# Mutating a nanobody against a heavy-metal-associated domain

The nanobody covered a surface made of a helix, the loop after it and an adjoining strand on a heavy-metal-associated domain protein from Flavobacteriaceae. Structures came from computation, as did every verdict on whether binding improved, worsened or held steady; nothing was measured.

Target: MRTSIIIQNLKCGGCVKTIITKLAELPTISEIEINTKTSTVSFTTTNTDDALEVKAKLKALGYPSIEDANSILTKAKSFVSCASGRMK

Starting nanobody: QVQLVETGGGLVQTGGSLRLSCKASGRTFRLRYMGWFRQAPGKERDFVAKISVPSDSPTYADSVKGRFTISRDNASNMVYLLMNNLKPEDTAVYYCAANVANVDDLNNYKSWTYWGQGTQVTVSS

Structure prediction before any mutation:
């Protein structure tokens, strides 16, 4: 089963190594792909529970999915981005 | 969960050849890329070559293209860097690297997860 999650906060050089390292801790996921231009993390898993765990791990690292729209609006952390976007 | 050990470094004259080897051990079944980087004193690790797993599709830095060849033996979990026509500017510590992810920015050393200890290559004039 293949899952793709579009995440926030990766646009201008988020720490790809950190994402890979944390996802690699899950032995049941494989074929990890990260596209920094589309901010997409993709992986293969055997069940939906592991896919939800990946989503939770990414959010905990500061990379919530775009479906977490309130995370963008809350602006709990202010970041200077390498891209042109600004928080408000 | 992956250990990498480089061998084959040494001293060689300009125009000479060396073959570097890297043995991957541990949980290697998820590897998607293996590669080589090099670091001269006072510089960051520079991309040299990478090869995809299992498709064995190589990519090279422009400075080594045509002189260096990366190859892989899947059965032994070995990756090789054959370096021909060596120049003094190739002098560096050479690092084997591996990754469990396919990333669109793998020429950047910061995207790589597993690293060997390095092997010195010195090219004399």
């Amino acid at each position: 089963m293949r899952t793709s999650i579009i995440i926030q906060n990766l646009k201008c050089g988020g720490c790809v190594k950190t994402i890979i390292t944390k996802l690699a801790e899950l032995p049941t996921i494989s074929e990890i792909e990260i596209n920094t231009k589309t901010s997409t993390v993709s992986f293969t898993t055997t069940n939906t529970d592991d896919a939800l765990e990946v989503k939770a791990k990414l959010k905990a690292l500061g990379y919530p999915s775009i479906e977490d729209a309130n995370s963008i609006l809350t602006k709990a952390k202010s970041f200077v981005s390498c891209a042109s976007g600004r928080m408000k | 969960q992956v250990q990498l050990v480089e061998t084959g470094g040494g001293l060689v004259q300009t125009g000479g050849s060396l073959r570097l080897s890297c043995k991957a051990s541990g949980r290697t079944f998820r590897l998607r890329y293996m590669g080589w980087f090099r670091q001269a004193p006072g510089k960051e690790r520079d991309f040299v070559a990478k090869i995809s797993v299992p498709s064995d599709s190589p990519t090279y830095a422009d400075s080594v293209k045509g002189r260096f060849t990366i190859s892989r033996d899947n059965a032994s979990n070995m990756v090789y860097l054959l370096m021909n026509n060596l120049k003094p500017e190739d002098t560096a510590v050479y690092y084997c690297a591996a990754n469990v992810a396919n990333v669109d920015d793998l020429n950047n050393y910061k995207s790589w997860t597993y690293w060997g200890q390095g092997t010195q290559v010195t090219v004399s004039s």

Numbering is sequential along each chain, with no antibody scheme applied. In the starting model, the binder's CDR3 lay across the target's helix residues Val16 and Ile20 and paired its backbone with target Ile32 and Ile34. From CDR1, Arg30 reached the end of that helix. Each mutant was made from, and compared with, the best design so far, called the incumbent. Mutations always refer to the binder.

## V103M + T113W

V103M + T113W underperformed badly in silico. In CDR3, Val103 had rested against target Val16, while Thr113 grazed the helix at Lys17, Ile20 and Thr21. Both replacements were larger and may have crowded the helix, but no reliable pose emerged to show this.

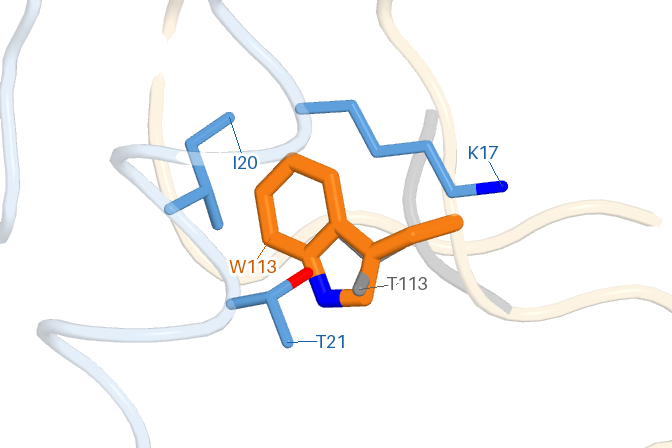
T113W laid onto the earlier pose beside target Lys17, Ile20 and Thr21, with the old side chain gray, the new one orange and the target blue. Throughout, dashed lines are the polar contacts of just the one model drawn; the text follows the consensus of the predictions, so the two can differ.

## A101Y + D104H

A101Y + D104H also fell far behind in silico. Ala101 had nestled against target Ile20 and Ile32. Asp104 had paired with the Ile34 backbone, lain against Asn35 and Thr36, and hydrogen-bonded to Thr36. The mutant could not be placed confidently, and either ring might have disturbed these close fits.

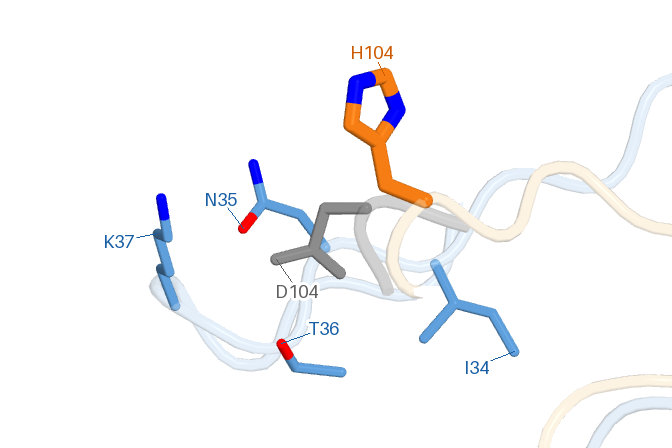
D104H overlaid on the earlier pose, with target Ile34 through Lys37.

## N99Q + D104F

The predictions put N99Q + D104F well below the incumbent. CDR3's Asn99 had only brushed target Ile20. Phenylalanine at 104 cannot accept hydrogen bonds as aspartate does, a plausible cost beside target Thr36, although the uncertain pose left the cause open.

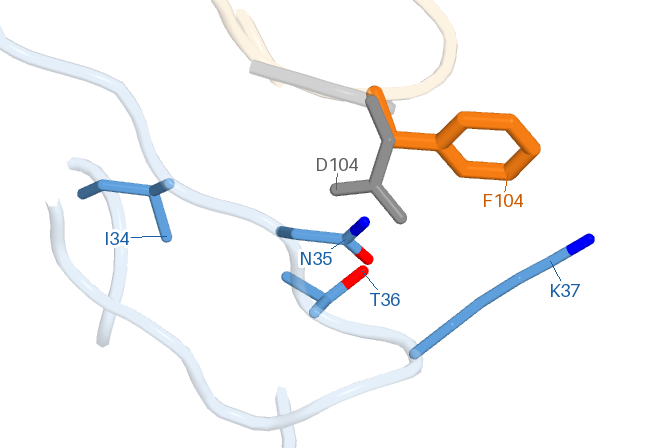
D104F beside target Ile34, Asn35, Thr36 and Lys37.

## N99R + N102D

N99R + N102D underperformed by a wide margin in silico and gave no dependable pose. Asn102 had formed backbone hydrogen bonds with target Ile32 and Ile34. Aspartate could make those too, but its charge may have been unwelcome near target Glu33, as might arginine's near the hydrophobic Ile20.

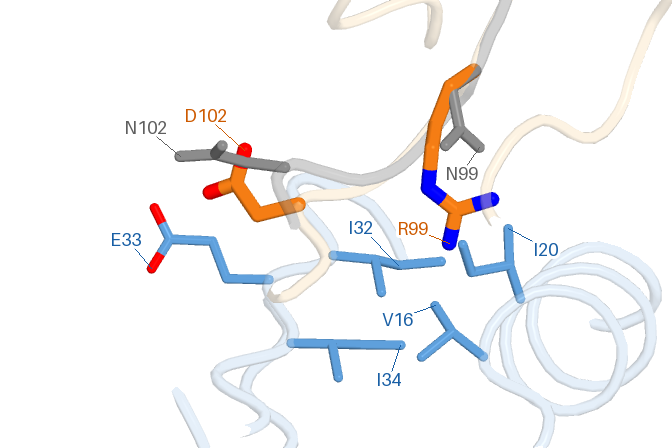
N99R and N102D laid onto the earlier pose, with target Val16, Ile20 and Ile32 through Ile34.

## N99D + D104E

With N99D + D104E, computed performance dropped steeply and the placement was again uncertain. Asp99 would bring a charge toward target Ile20. Glu104 kept the acid but lengthened it, perhaps overshooting the hydrogen bonds to target Thr36.

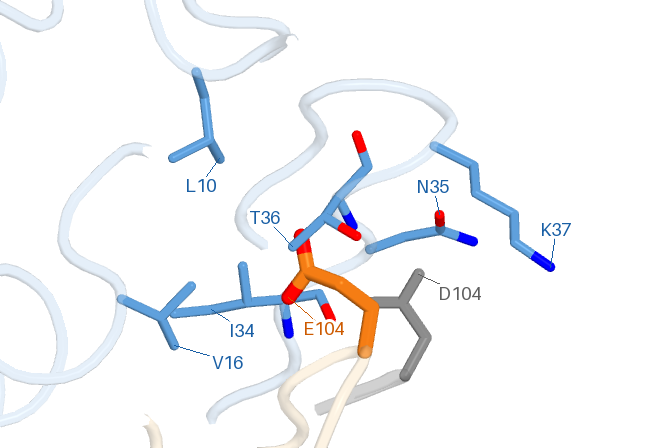
D104E overlaid on the earlier pose, with target Val16 and Ile34 through Lys37.

## N102D + T113D

N102D + T113D fared much worse in silico, leaving the starting design as incumbent. No trustworthy pose was found. The repeat of Asp102 raised suspicion of repulsion from target Glu33, but Asp113 also put a charge near target Ile20, so neither could be singled out.

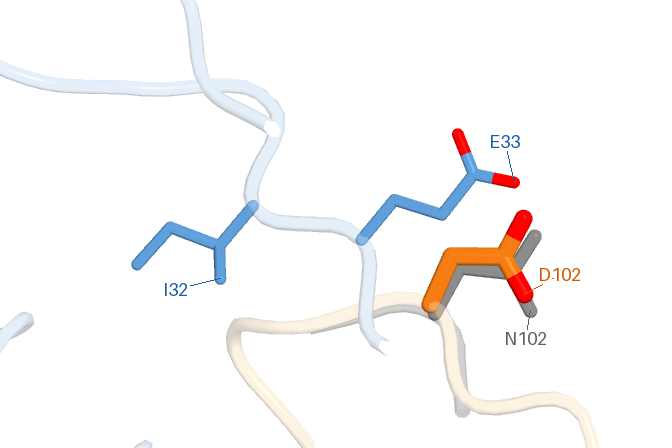
N102D beside target Ile32 and Glu33.

## K110E + T113V

K110E + T113V outperformed the starting design in silico and became the incumbent. Lys110, in CDR3, had skimmed target Lys17, a like charge. Glu110 instead formed a salt bridge with target Arg86 and lay against Gly13. Valine, shaped like threonine but lacking its hydroxyl, turned a glancing touch at 113 into packing on target Ile20. The binder's Gln1 also gained a hydrogen bond to the target's Ala24 backbone. Both mutations suited their neighbours, and either could have driven the gain.

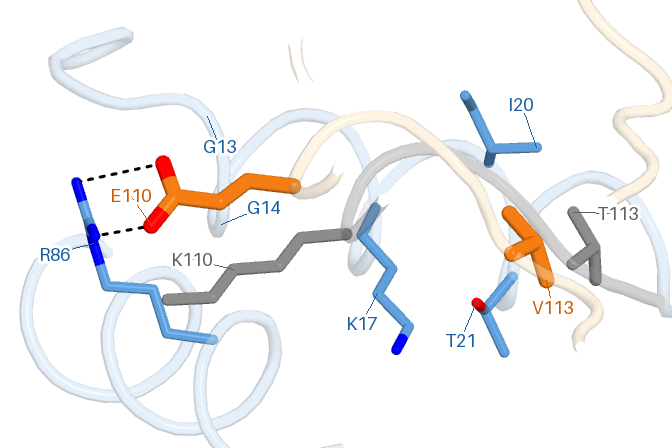
K110E and T113V with target Gly13, Lys17, Ile20, Thr21 and Arg86.

## V100P + S111V

V100P + S111V improved on the incumbent in silico and replaced it. Val100 and Ser111, both in CDR3, had made only faint contact. Pro100 now packed against target Ile20 and Ala24, and Val111 against Gly13 and Val16. Proline may have stiffened the loop, while valine offered a nonpolar cover for a nonpolar patch. The binder's Arg32 gained a hydrogen bond to the target's Ile32 backbone, though Gln1's bond and Arg30's packing at target Ala24 disappeared.

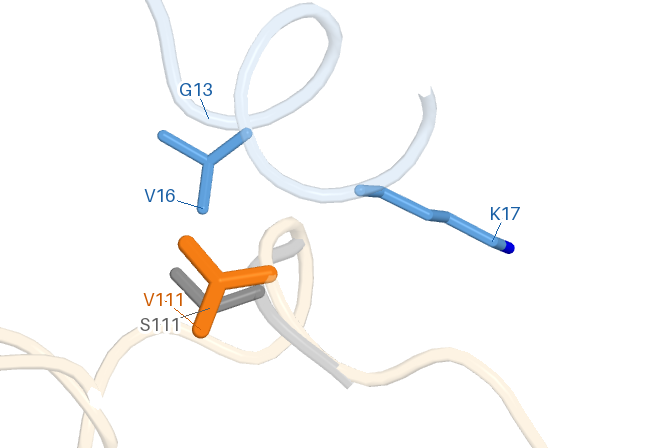
S111V beside target Gly13, Val16 and Lys17.

## R32Y + V103R

R32Y + V103R trailed the incumbent heavily in silico, with no convincing pose. CDR1's Arg32 had touched target Glu31 as well as bonding to Ile32. Tyrosine removed its charge, while Arg103 put a long, charged side chain where valine had met target Val16, probably a poor match.

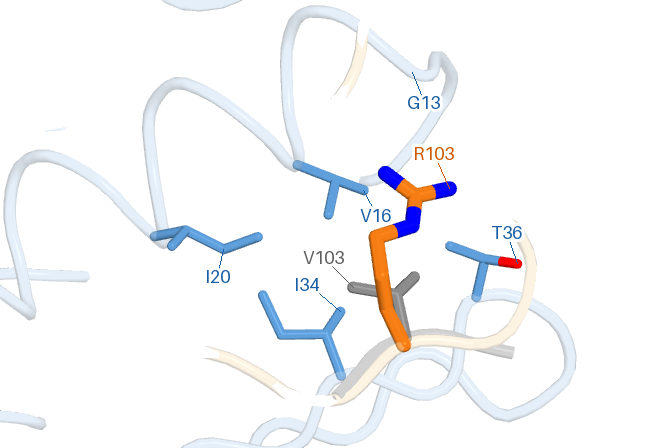
V103R among target Gly13, Val16, Ile20, Ile34 and Thr36.

## V103W + V111I

A large computed loss followed V103W + V111I. Both valines had packed on target Val16, and Val111 on Gly13 too. The replacements stayed hydrophobic, so excess bulk around Val16 seemed the likelier problem, though the pose was too uncertain to confirm it.

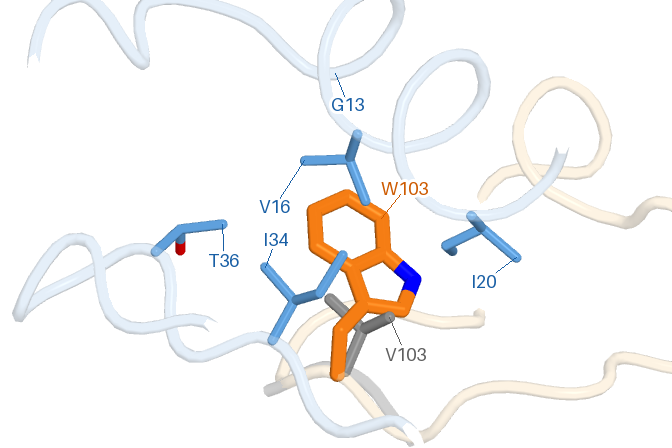
V103W with target Gly13, Val16, Ile20, Ile34 and Thr36.

## P100Y + V111F

P100Y + V111F underperformed in silico. Tyr100 kept proline's contact with target Ala24 but lost Ile20. Phe111 retained Gly13 and Val16 and reached Thr36. The binder's Val113 picked up target Lys17, while Glu110 came off Gly13. The rings apparently rearranged the packing without improving it.

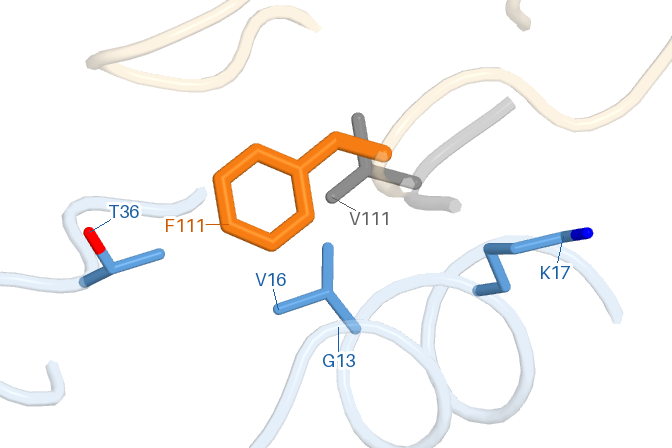
V111F beside target Gly13, Val16, Lys17 and Thr36.

## V103I + D104N

Though conservative, V103I + D104N ranked below the incumbent in silico. Ile103 extended its packing from target Val16 to Ile20 and Ile34. Asn104 still hydrogen-bonded to Thr36 but lost its packing there and its backbone pairing with Ile34. That loosening of the strand may have outweighed the added hydrophobic contact.

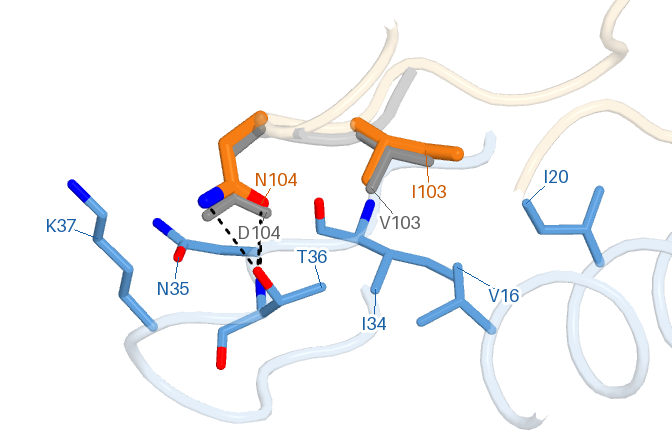
V103I and D104N with target Val16, Ile20 and Ile34 through Lys37.

## R27M + D104H

R27M + D104H lost ground in silico. CDR1's Arg27 had grazed target Ala24 and Glu25, and methionine made no lasting contact. His104 kept the Ile34 pairing and Asn35 packing but gave up Thr36 entirely, and the binder's Arg32 lost its hydrogen bond. Losing Thr36 was a plausible cause, though not an isolated one.

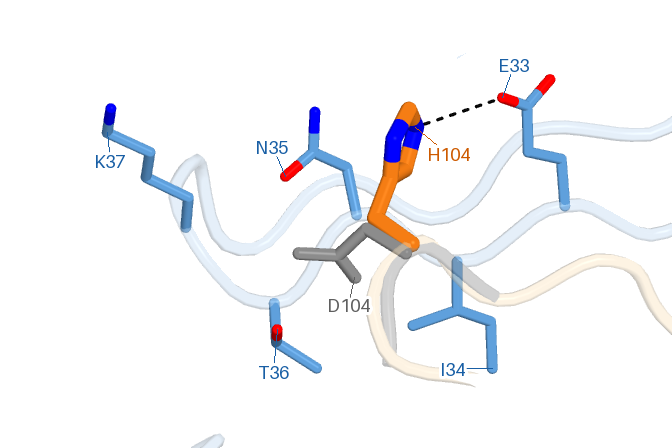
D104H beside target Glu33 through Lys37.

## V111H + V113Q

The incumbent outperformed V111H + V113Q in silico. His111 still covered target Gly13 and Val16, and Gln113 kept Ile20 while adding Thr21. The contacts alone did not explain the decline; burying polar groups against a nonpolar surface may have been costly.

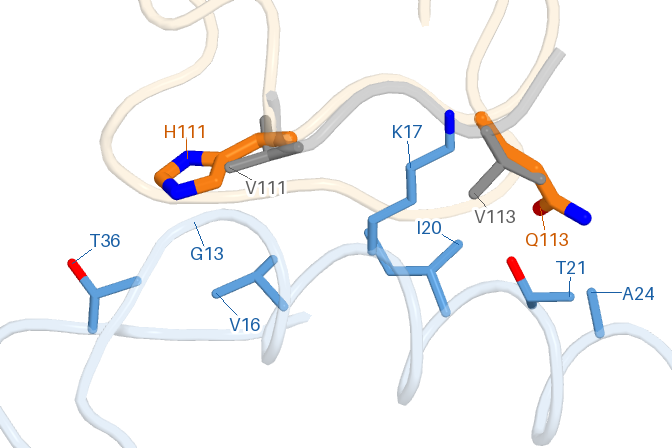
V111H and V113Q with target Gly13, Val16, Lys17, Ile20, Thr21 and Thr36.

## N102M + V103Y

N102M + V103Y underperformed severely in silico. Met102 preserved the backbone pairing and added packing on target Glu33, while Tyr103 spread from Val16 to Ile34 and Thr36. Elsewhere, Arg32 lost its hydrogen bond, Asp104 its packing on target Thr36, and Glu110 its contact with target Gly13. The tyrosine may have displaced its neighbours.

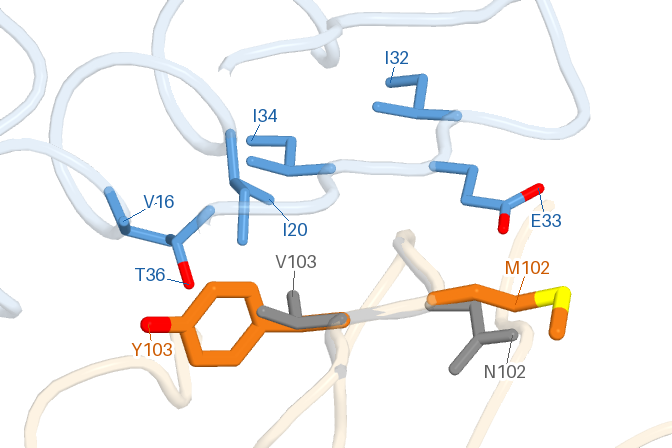
N102M and V103Y with target Val16, Ile20, Ile32 through Ile34, and Thr36.

## N99I + N102Y

N99I + N102Y outperformed the incumbent in silico and took its place. Ile99 packed on target Ile20, which asparagine had merely brushed. Tyr102 kept the backbone pairing and lay against target Glu33, and framework Trp115 met target Lys88. These gains apparently offset Arg32's lost contacts with target Glu31 and Ile32 and Pro100's with Ala24. Met102 had also reached Glu33 in a losing mutant, so that contact alone guaranteed nothing.

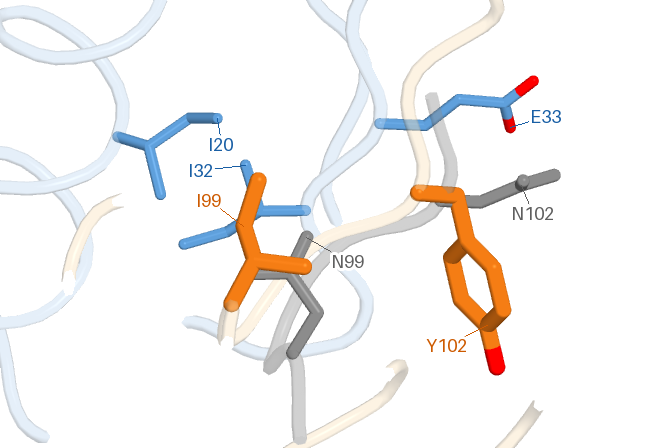
N99I and N102Y beside target Ile20, Ile32 and Glu33.

## R30S + Y109P

R30S + Y109P roughly matched the incumbent in silico and was not carried forward. Arg30 had hydrogen-bonded to the backbone of target Ala24, Leu26, Pro27 and Ile29, whereas serine held no stable contact. Neither residue at CDR3 position 109 engaged the target steadily, and Trp115 left target Lys88. Arg30's bonds may have been worth less than they looked, unless proline compensated.

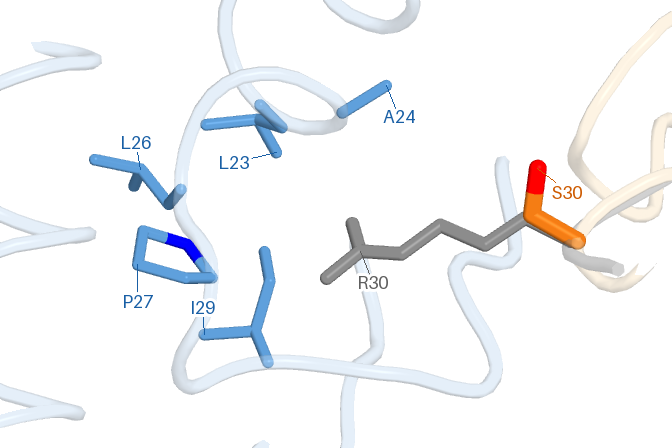
R30S beside target Leu23, Ala24, Leu26, Pro27 and Ile29.

## What this target wants from a binder

The best design carried N99I + V100P + N102Y + K110E + S111V + T113V. It far outperformed the start in silico, with a confidently predicted interface.

Final nanobody: QVQLVETGGGLVQTGGSLRLSCKASGRTFRLRYMGWFRQAPGKERDFVAKISVPSDSPTYADSVKGRFTISRDNASNMVYLLMNNLKPEDTAVYYCAAIPAYVDDLNNYEVWVYWGQGTQVTVSS

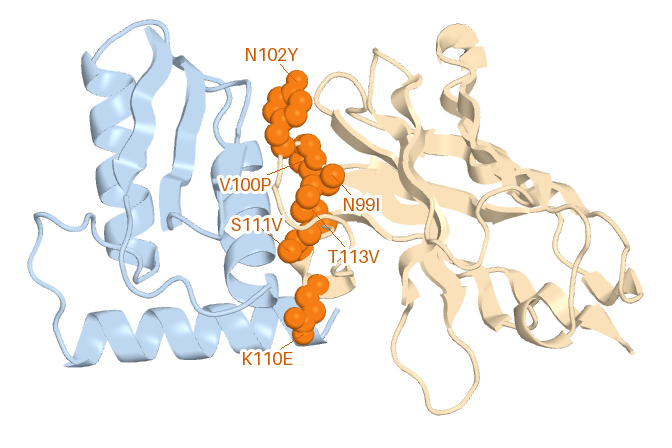
The final complex, with the target pale blue, the binder pale orange and the side chains that differ from the start as orange spheres.

The predictions favored compact, nonpolar CDR3 side chains along the target's helix: Ile99, Pro100, Ala101 and Val113 around target Ile20, and Val103 and Val111 on target Val16. Along the strand, they favored backbone pairing through positions 102 and 104, with tyrosine against target Glu33 and aspartate bonded to target Thr36. Glutamate at 110 complemented target Arg86, while Arg30 appeared replaceable.

They disfavored every mutant that enlarged Val103 or replaced Asp104, as well as those with an acid at 102, rings at 100, 101 or 111, or polar or charged replacements at 99 and 113. Because mutations always came in pairs, these single-position preferences remain inferences. Overall, the models favored a close, chemically matched fit over added bulk.